Biochemist: Which surface does this 73-residue minibinder cover on its target, a GDSL-type esterase/lipase family protein from Neobacillus?

The target is: MDQVQTAFSNNLQDISGRIHTLNPYATIIFLELYNPLPPSTQIYPLADKLLPKWNLKIYEVANQYPSSVVVETTKVINGKRLDNLSPDGVHPNSAGYTAISEQMILQLKHQYRKQAV

The starting binder is: QFAHAILIKVNFTDDDDDAAAGANPFSIPRKTVERALSGEDDEAYERLKRKLKDLAEEAYTNPGKYASRILSQ

Computed backbone of the complex, before any changes:
Amino acid sequence: MDQVQTAFSNNLQDISGRIHTLNPYATIIFLELYNPLPPSTQIYPLADKLLPKWNLKIYEVANQYPSSVVVETTKVINGKRLDNLSPDGVHPNSAGYTAISEQMILQLKHQYRKQAV
Amino acid sequence: QFAHAILIKVNFTDDDDDAAAGANPFSIPRKTVERALSGEDDEAYERLKRKLKDLAEEAYTNPGKYASRILSQ
Repeated sequence: MDQVQTAFSNNLQDISGRIHTLNPYATIIFLELYNPLPPSTQIYPLADKLLPKWNLKIYEVANQYPSSVVVETTKVINGKRLDNLSPDGVHPNSAGYTAISEQMILQLKHQYRKQAV
Repeated sequence: QFAHAILIKVNFTDDDDDAAAGANPFSIPRKTVERALSGEDDEAYERLKRKLKDLAEEAYTNPGKYASRILSQ
């Protein structure tokens, strides 16, 4: 039983719930956790196997808020897209943030279409 | 590896006043969003993209300050 994943889920639930209480009409944009490691990294297979389990918790929490969206950060920020990573190998660079913003718009567009407008 | 999820709070307002929207970094005029998402207004799209880019960058680079700000409003 992974107590770290449970604590992560509880923290995510607490923060998102507090945002929602402050403004029930606000849109909460959840970003996937990503793996910035190059595939050649020795621990990459372990990280790559665990990441979907952590991201599943994010989707589970987001499903509680009809106005929320989850952004597929992993599609644009990963160790195969070094052009989107800063020199520290962990954070996005300017191009990476642009790519994230485009994914955010895509998800907002899908959300607006689901509201039958 | 991040143990903390990144959350971005956005409030889509009915107010057309860009000055009021600029004063609140978490508010985006609903008409700007609608025009951006429709594909009919390239300037609205670029403004929305730039705003969301800035929010994402702040959230990743200063997560403690960002969390405090979203929970204070």

Structural biologist: It covers the edge of the target's T27 to L31 strand and the helices on either side. The binder's strand pairs with that edge, while its second helix lies along target Y97 to I105. All structures and binding effects here are computed, not measured. Each mutant is compared with the parent, the best design so far.

Biochemist: What does F2->I + A56->M do?

Structural biologist: It is expected to reduce affinity, so the parent stays. In the binder's N-terminal loop, isoleucine only grazes target L33, where phenylalanine rests. M56 in helix 2 reaches target L31, Y97, I100, S101 and M104, but binder I8 loses M104, so the new packing may displace the old.

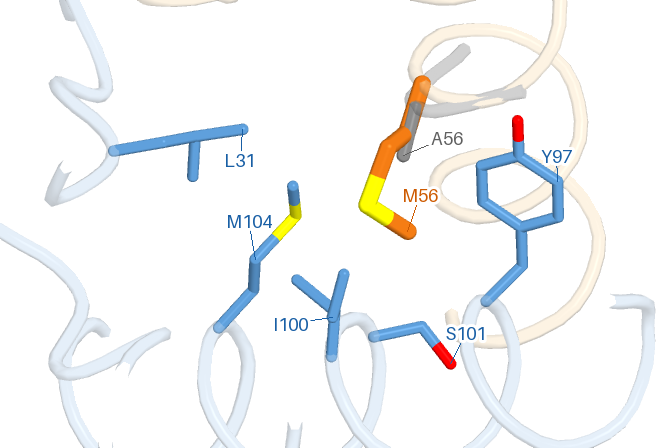
A56->M beside target L31, Y97 and M104, with the old side chain gray, the new one orange and target residues blue. Here and below, any dashes link polar atoms that lie close in one sampled model; the discussion ignores those that don't recur across predictions.

Biochemist: And F2->D + L7->D?

Structural biologist: The predicted effect is negative. D2 lets go of target L33. On the binder's strand, L7 lies against target L12, I15, S16 and F30; aspartate keeps F30 and hydrogen-bonds to S16 but loses the others. A charge probably suits this largely hydrophobic patch poorly.

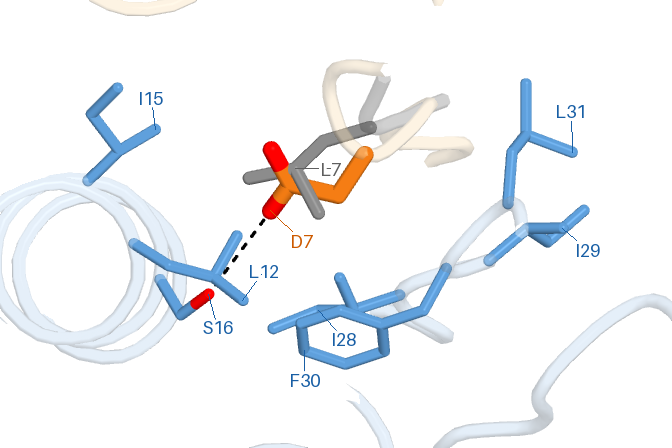
L7->D among target L12, I15, S16 and F30.

Biochemist: How about F2->Y + I8->V + E57->M?

Structural biologist: This mutant is expected to be a weaker binder. Y2 scarcely reaches target L33. V8 retains the backbone hydrogen bond to target I29 and contact with M104, and M57 still meets target Y97. With so little changed, the contacts don't identify a cause.

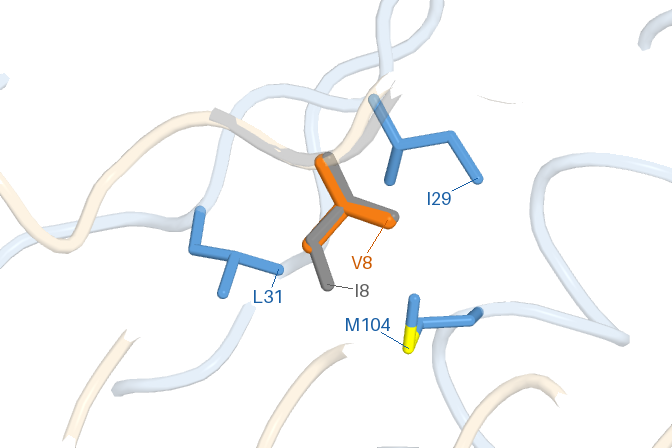
I8->V near target I29, L31 and M104.

Biochemist: What happens with H4->G + S38->R + T61->E?

Structural biologist: The modelled interface improves, and this becomes the parent. R38 in helix 1 lies against target Y112 and hydrogen-bonds to it, where serine has no steady contact. E61 in helix 2 similarly engages target Y97, which threonine only brushes. G4 stays marginal. Either new bond could contribute, but neither is isolated.

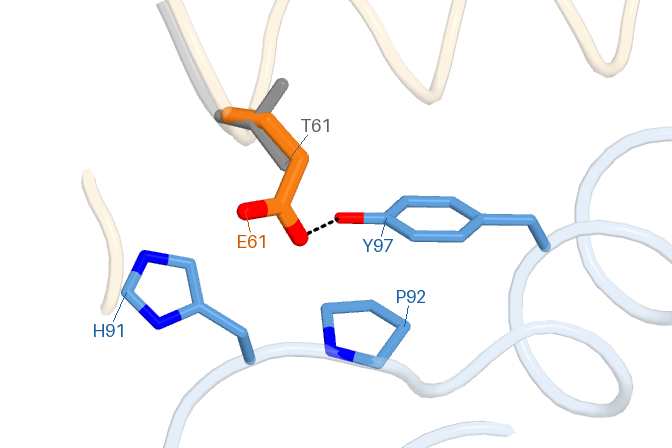
T61->E with target H91, P92 and Y97.

Biochemist: And K9->L + I70->V?

Structural biologist: Predicted affinity is about the same, so the parent stays. L9 on the strand keeps target I19 and adds A26, while V70 in helix 3 also keeps target I19. Binder L7 loses target S16. Nonpolar contact at position 9 seems available from either side chain.

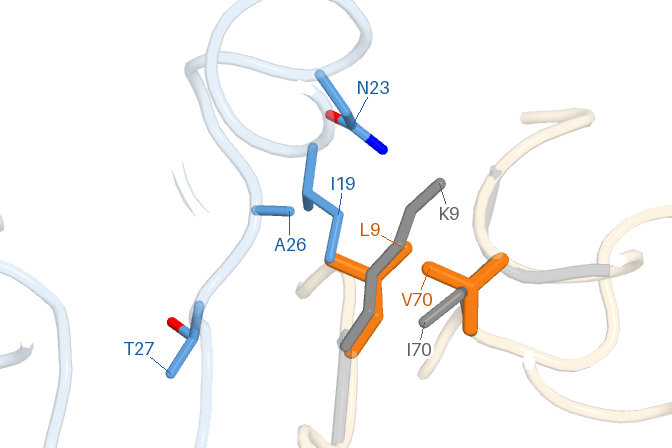
K9->L + I70->V around target I19 and A26.

Biochemist: What about I8->Y + L52->M?

Structural biologist: The modelled interface deteriorates. Y8 keeps isoleucine's partners, target I29, L31 and M104, while M52 in helix 2 loses target I105. Binder V10 also shifts its side-chain contact from target T27 to I29, perhaps because the bulky ring reseats the strand.

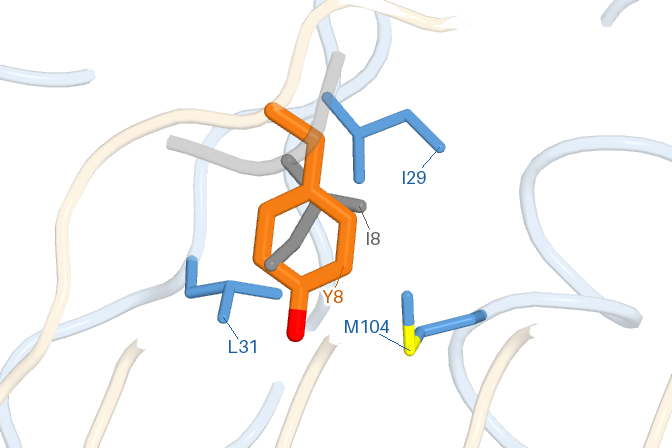
I8->Y beside target I29, L31 and M104.

Biochemist: How does I6->Q + A19->E + I70->V fare?

Structural biologist: It is expected to enhance affinity, and all three mutations carry forward. Loop residue Q6 keeps the backbone bond to target L31, trading side-chain contact there for L12 and a hydrogen bond to N11. Binder A3 gains a backbone bond to target Y34 and contact with P36, though binder A5 and L7 shed some contacts. E19 has no steady partner and V70 still meets target I19, so the rearranged loop is a plausible explanation.

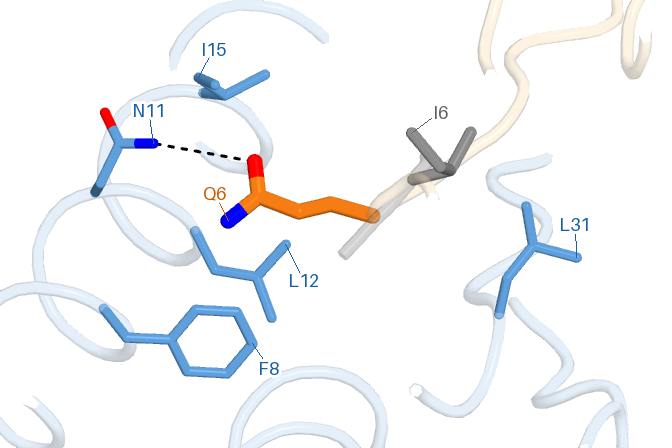
I6->Q with target N11, L12 and L31.

Biochemist: And E57->Y + Y60->W?

Structural biologist: The predicted effect is negative. Y57 stays against target Y97. W60 keeps tyrosine's partners, target L31, Y34, P92, Y97 and I100, adding T73 and a hydrogen bond to Y34. Yet binder A3 loses target P36; the larger ring may disturb the N-terminal loop's fit.

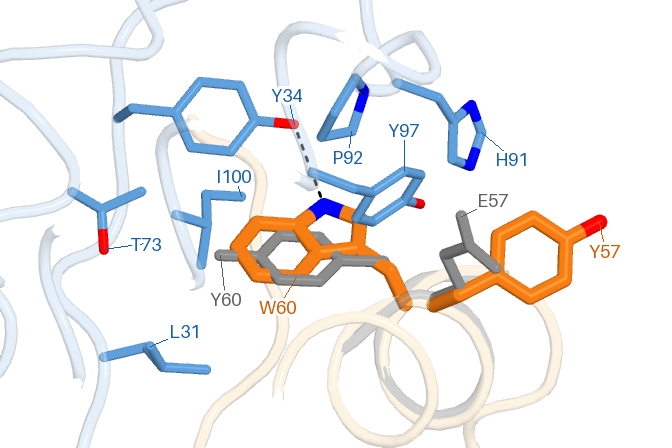
E57->Y + Y60->W near target Y34, T73 and Y97.

Biochemist: What comes of T32->I + A67->I?

Structural biologist: This is expected to be a stronger binder, and it becomes the parent. I67 in helix 3 reaches target I15, which alanine does not, plausibly burying more hydrophobic surface. Position 32 in helix 1 has no steady target contact either way, though it could act through the binder's fold.

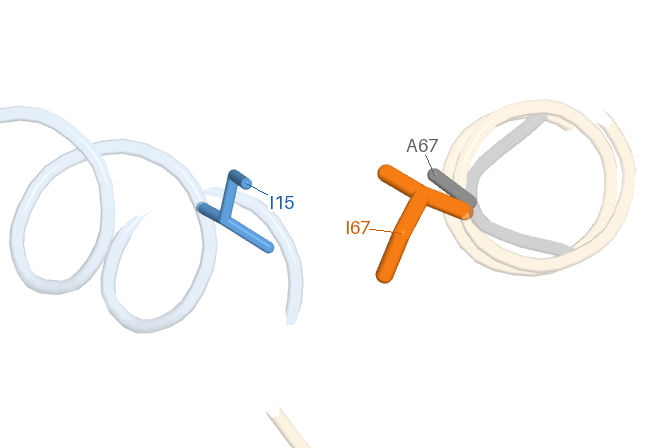
A67->I beside target I15.

Biochemist: What about F2->L + A56->K?

Structural biologist: The pair is expected to reduce affinity. In this parent, F2 nestles among target L33, A47, L50, L51 and W54; leucine holds none of them, and binder A3 loses its bond to target Y34. K56 reaches target L31, Y97 and M104, possibly at the cost of burying a charge.

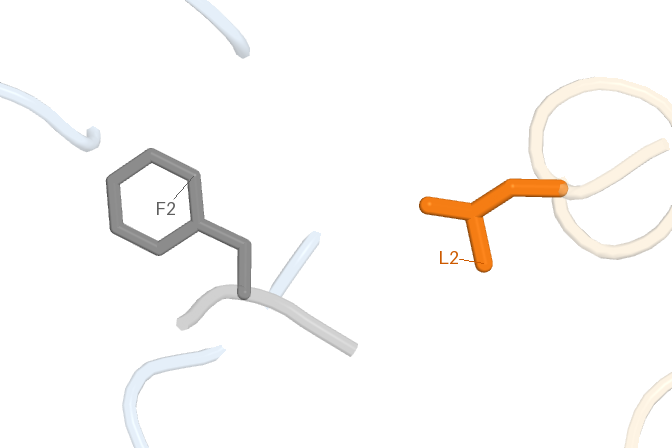
F2->L, with the old binder laid onto the new pose and no target residue close enough to draw.

Biochemist: And A5->L + Y60->F + Q73->W?

Structural biologist: The modelled interface deteriorates. Loop residue L5 gains target L12, terminal W73 finds no steady partner, and F60 keeps tyrosine's neighbours. However, binder A3, F12 and E61 lose packing against target P36, T27 and Y97, respectively. The missing hydroxyl may matter, but its effect isn't separable.

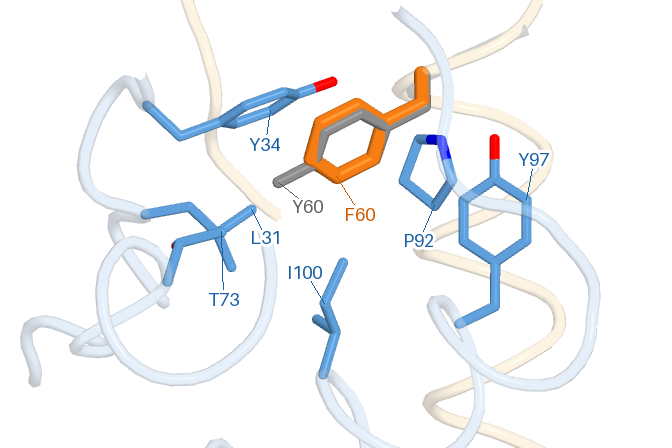
Y60->F among target L31, Y34, P92, Y97 and I100.

Biochemist: What does Q1->K + L7->N do?

Structural biologist: It is expected to reduce affinity greatly. Position 1 remains peripheral, but L7 now sits against target I19, I28 and F30, and asparagine keeps only F30. Together with the aspartate mutant, this suggests that the patch disfavours small polar groups even without a charge.

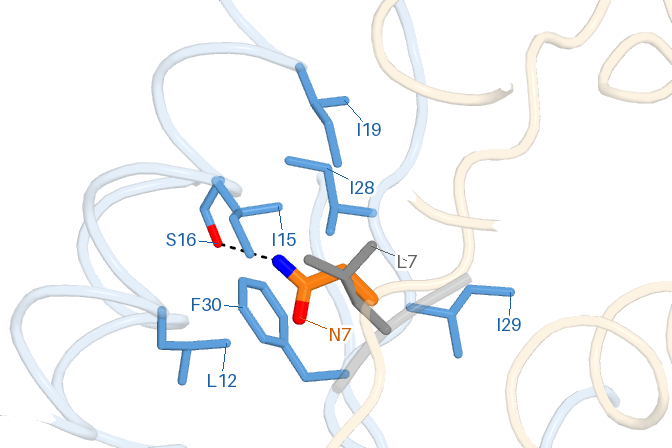
L7->N near target I19, I28 and F30.

Biochemist: How about A3->P + A56->L + Y60->R?

Structural biologist: A weaker binder is expected. Proline, which has no amide hydrogen, loses the backbone bond to target Y34 and moves to F8, N11 and L12, while binder F2 leaves much of its pocket. Of tyrosine's partners, R60 retains only target Y97. L56 fits more closely against target Y97, I100 and M104, apparently without compensating.

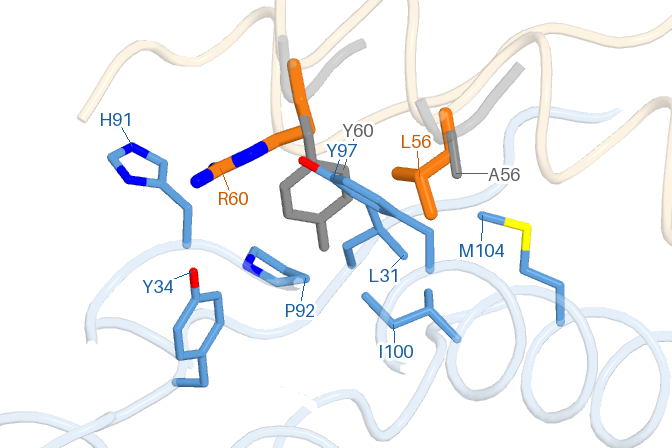
A56->L + Y60->R with target Y34, Y97, I100 and M104.

Biochemist: And L48->F + E61->R?

Structural biologist: The predicted effect is neutral, and the parent stays. F48 in helix 2 keeps target I105 and adds L108, while R61 loses the hydrogen bond to target Y97. Either the changes offset each other or neither matters much.

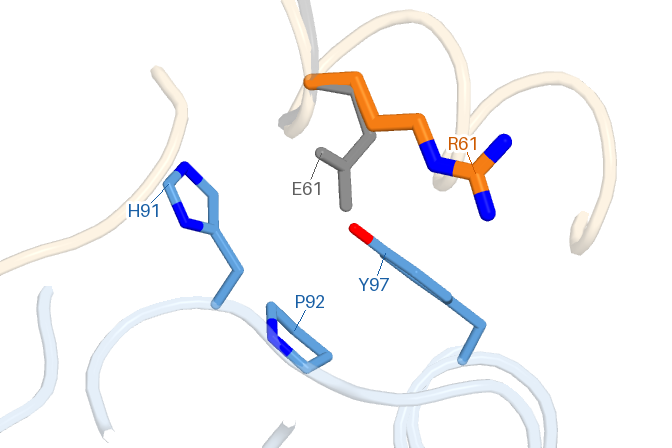
E61->R beside target H91, P92 and Y97.

Biochemist: What happens with A3->M + I8->L + N11->S?

Structural biologist: The predicted effect is negative. M3 keeps the bond to target Y34 but loses P36, and S11 remains peripheral. L8 preserves backbone pairing with target I29 but loses side-chain contact with it, suggesting that shape matters here as well as hydrophobicity.

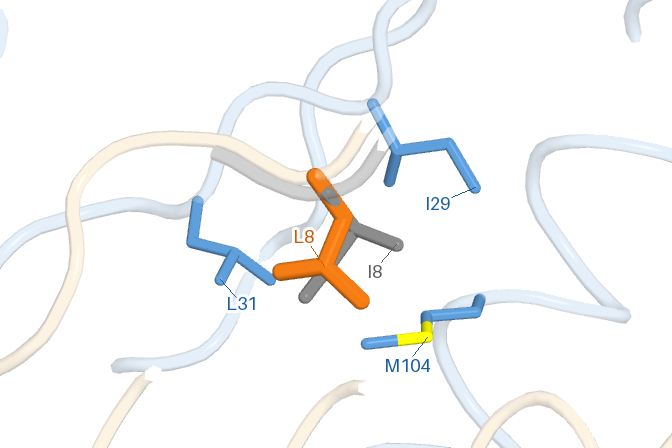
I8->L with target I29, L31 and M104.

Biochemist: What about F12->I + E34->A + E61->Y?

Structural biologist: Expected affinity hardly changes, so these aren't kept. On the strand, I12 loses target L108 and only skims T27. A34, like the glutamate, just brushes target Y112, and Y61 loses target Y97. New hydrogen bonds, from binder Q6 to target N11 and binder N11 to target N23, may compensate.

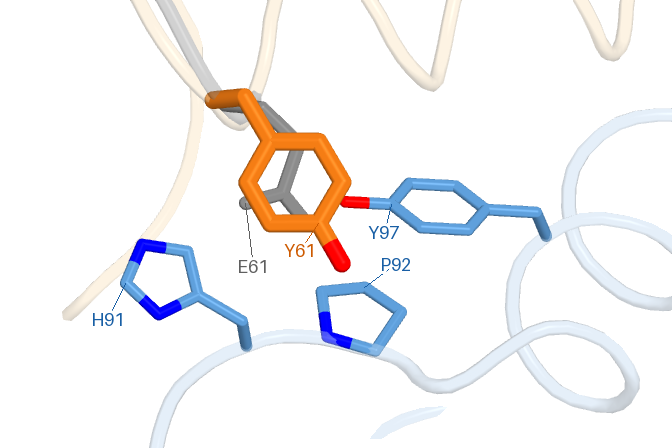
E61->Y near target H91, P92 and Y97.

Biochemist: And A3->M + A56->L?

Structural biologist: The modelled interface neither improves nor deteriorates, and the parent stays. M3 trades target Y34 and P36 for F8, L33 and W54, while binder F2 shifts toward target V90 and H91. L56 settles against target L31, Y97, I100 and M104. The loop apparently has an alternative fit, and position 56 can accommodate more than alanine.

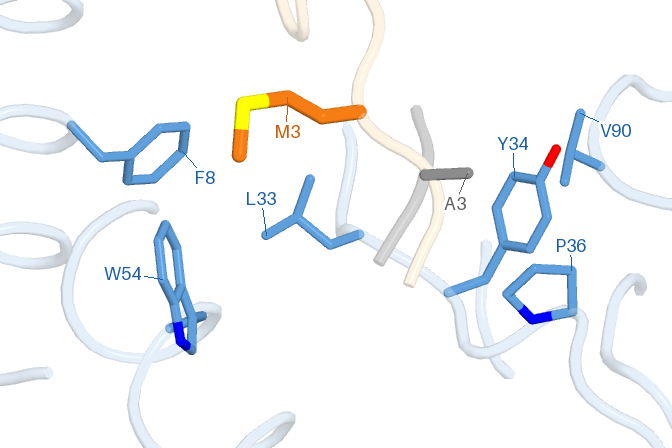
A3->M among target F8, L33, Y34, P36 and W54.

Biochemist: Which design is best overall?

Structural biologist: The one carrying H4->G + I6->Q + A19->E + T32->I + S38->R + T61->E + A67->I + I70->V. It is expected to be a far stronger binder than the start, and its interface is confidently predicted.

Its sequence is: QFAGAQLIKVNFTDDDDDEAAGANPFSIPRKIVERALRGEDDEAYERLKRKLKDLAEEAYENPGKYISRVLSQ

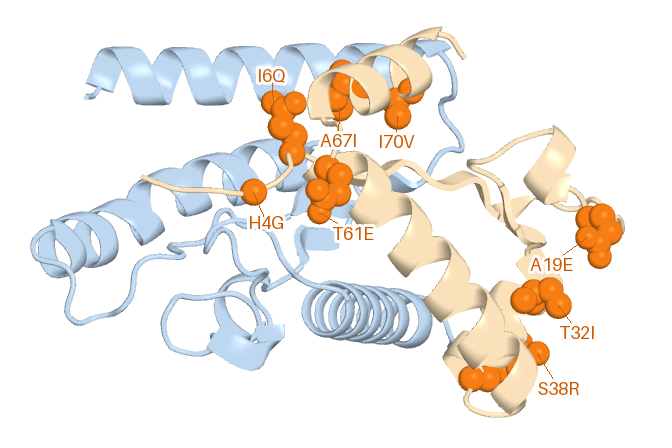
The final complex, with the target pale blue, the binder pale orange and side chains that differ from the start as orange spheres.

Biochemist: So what does this target want from a binder?

Structural biologist: The predictions favor backbone pairing from binder positions 6, 8 and 10 to target L31, I29 and T27, flanked by fitted hydrophobic side chains: leucine at 7 against target F30, and isoleucine at 8 against target I29 and M104. They favor phenylalanine at 2 near target L33, leucine at 52 on target I105, and tyrosine at 60 between target Y34 and Y97.

Predicted gains accompany glutamine at 6, arginine at 38 on target Y112, and isoleucine at 67 on target I15, whereas glutamate at 61 appears replaceable. The predictions argue against small polar residues at 7 and against the substitutions tried at 2, 8 and 60, even conservative ones. Because the mutations come in groups, each preference is an inference.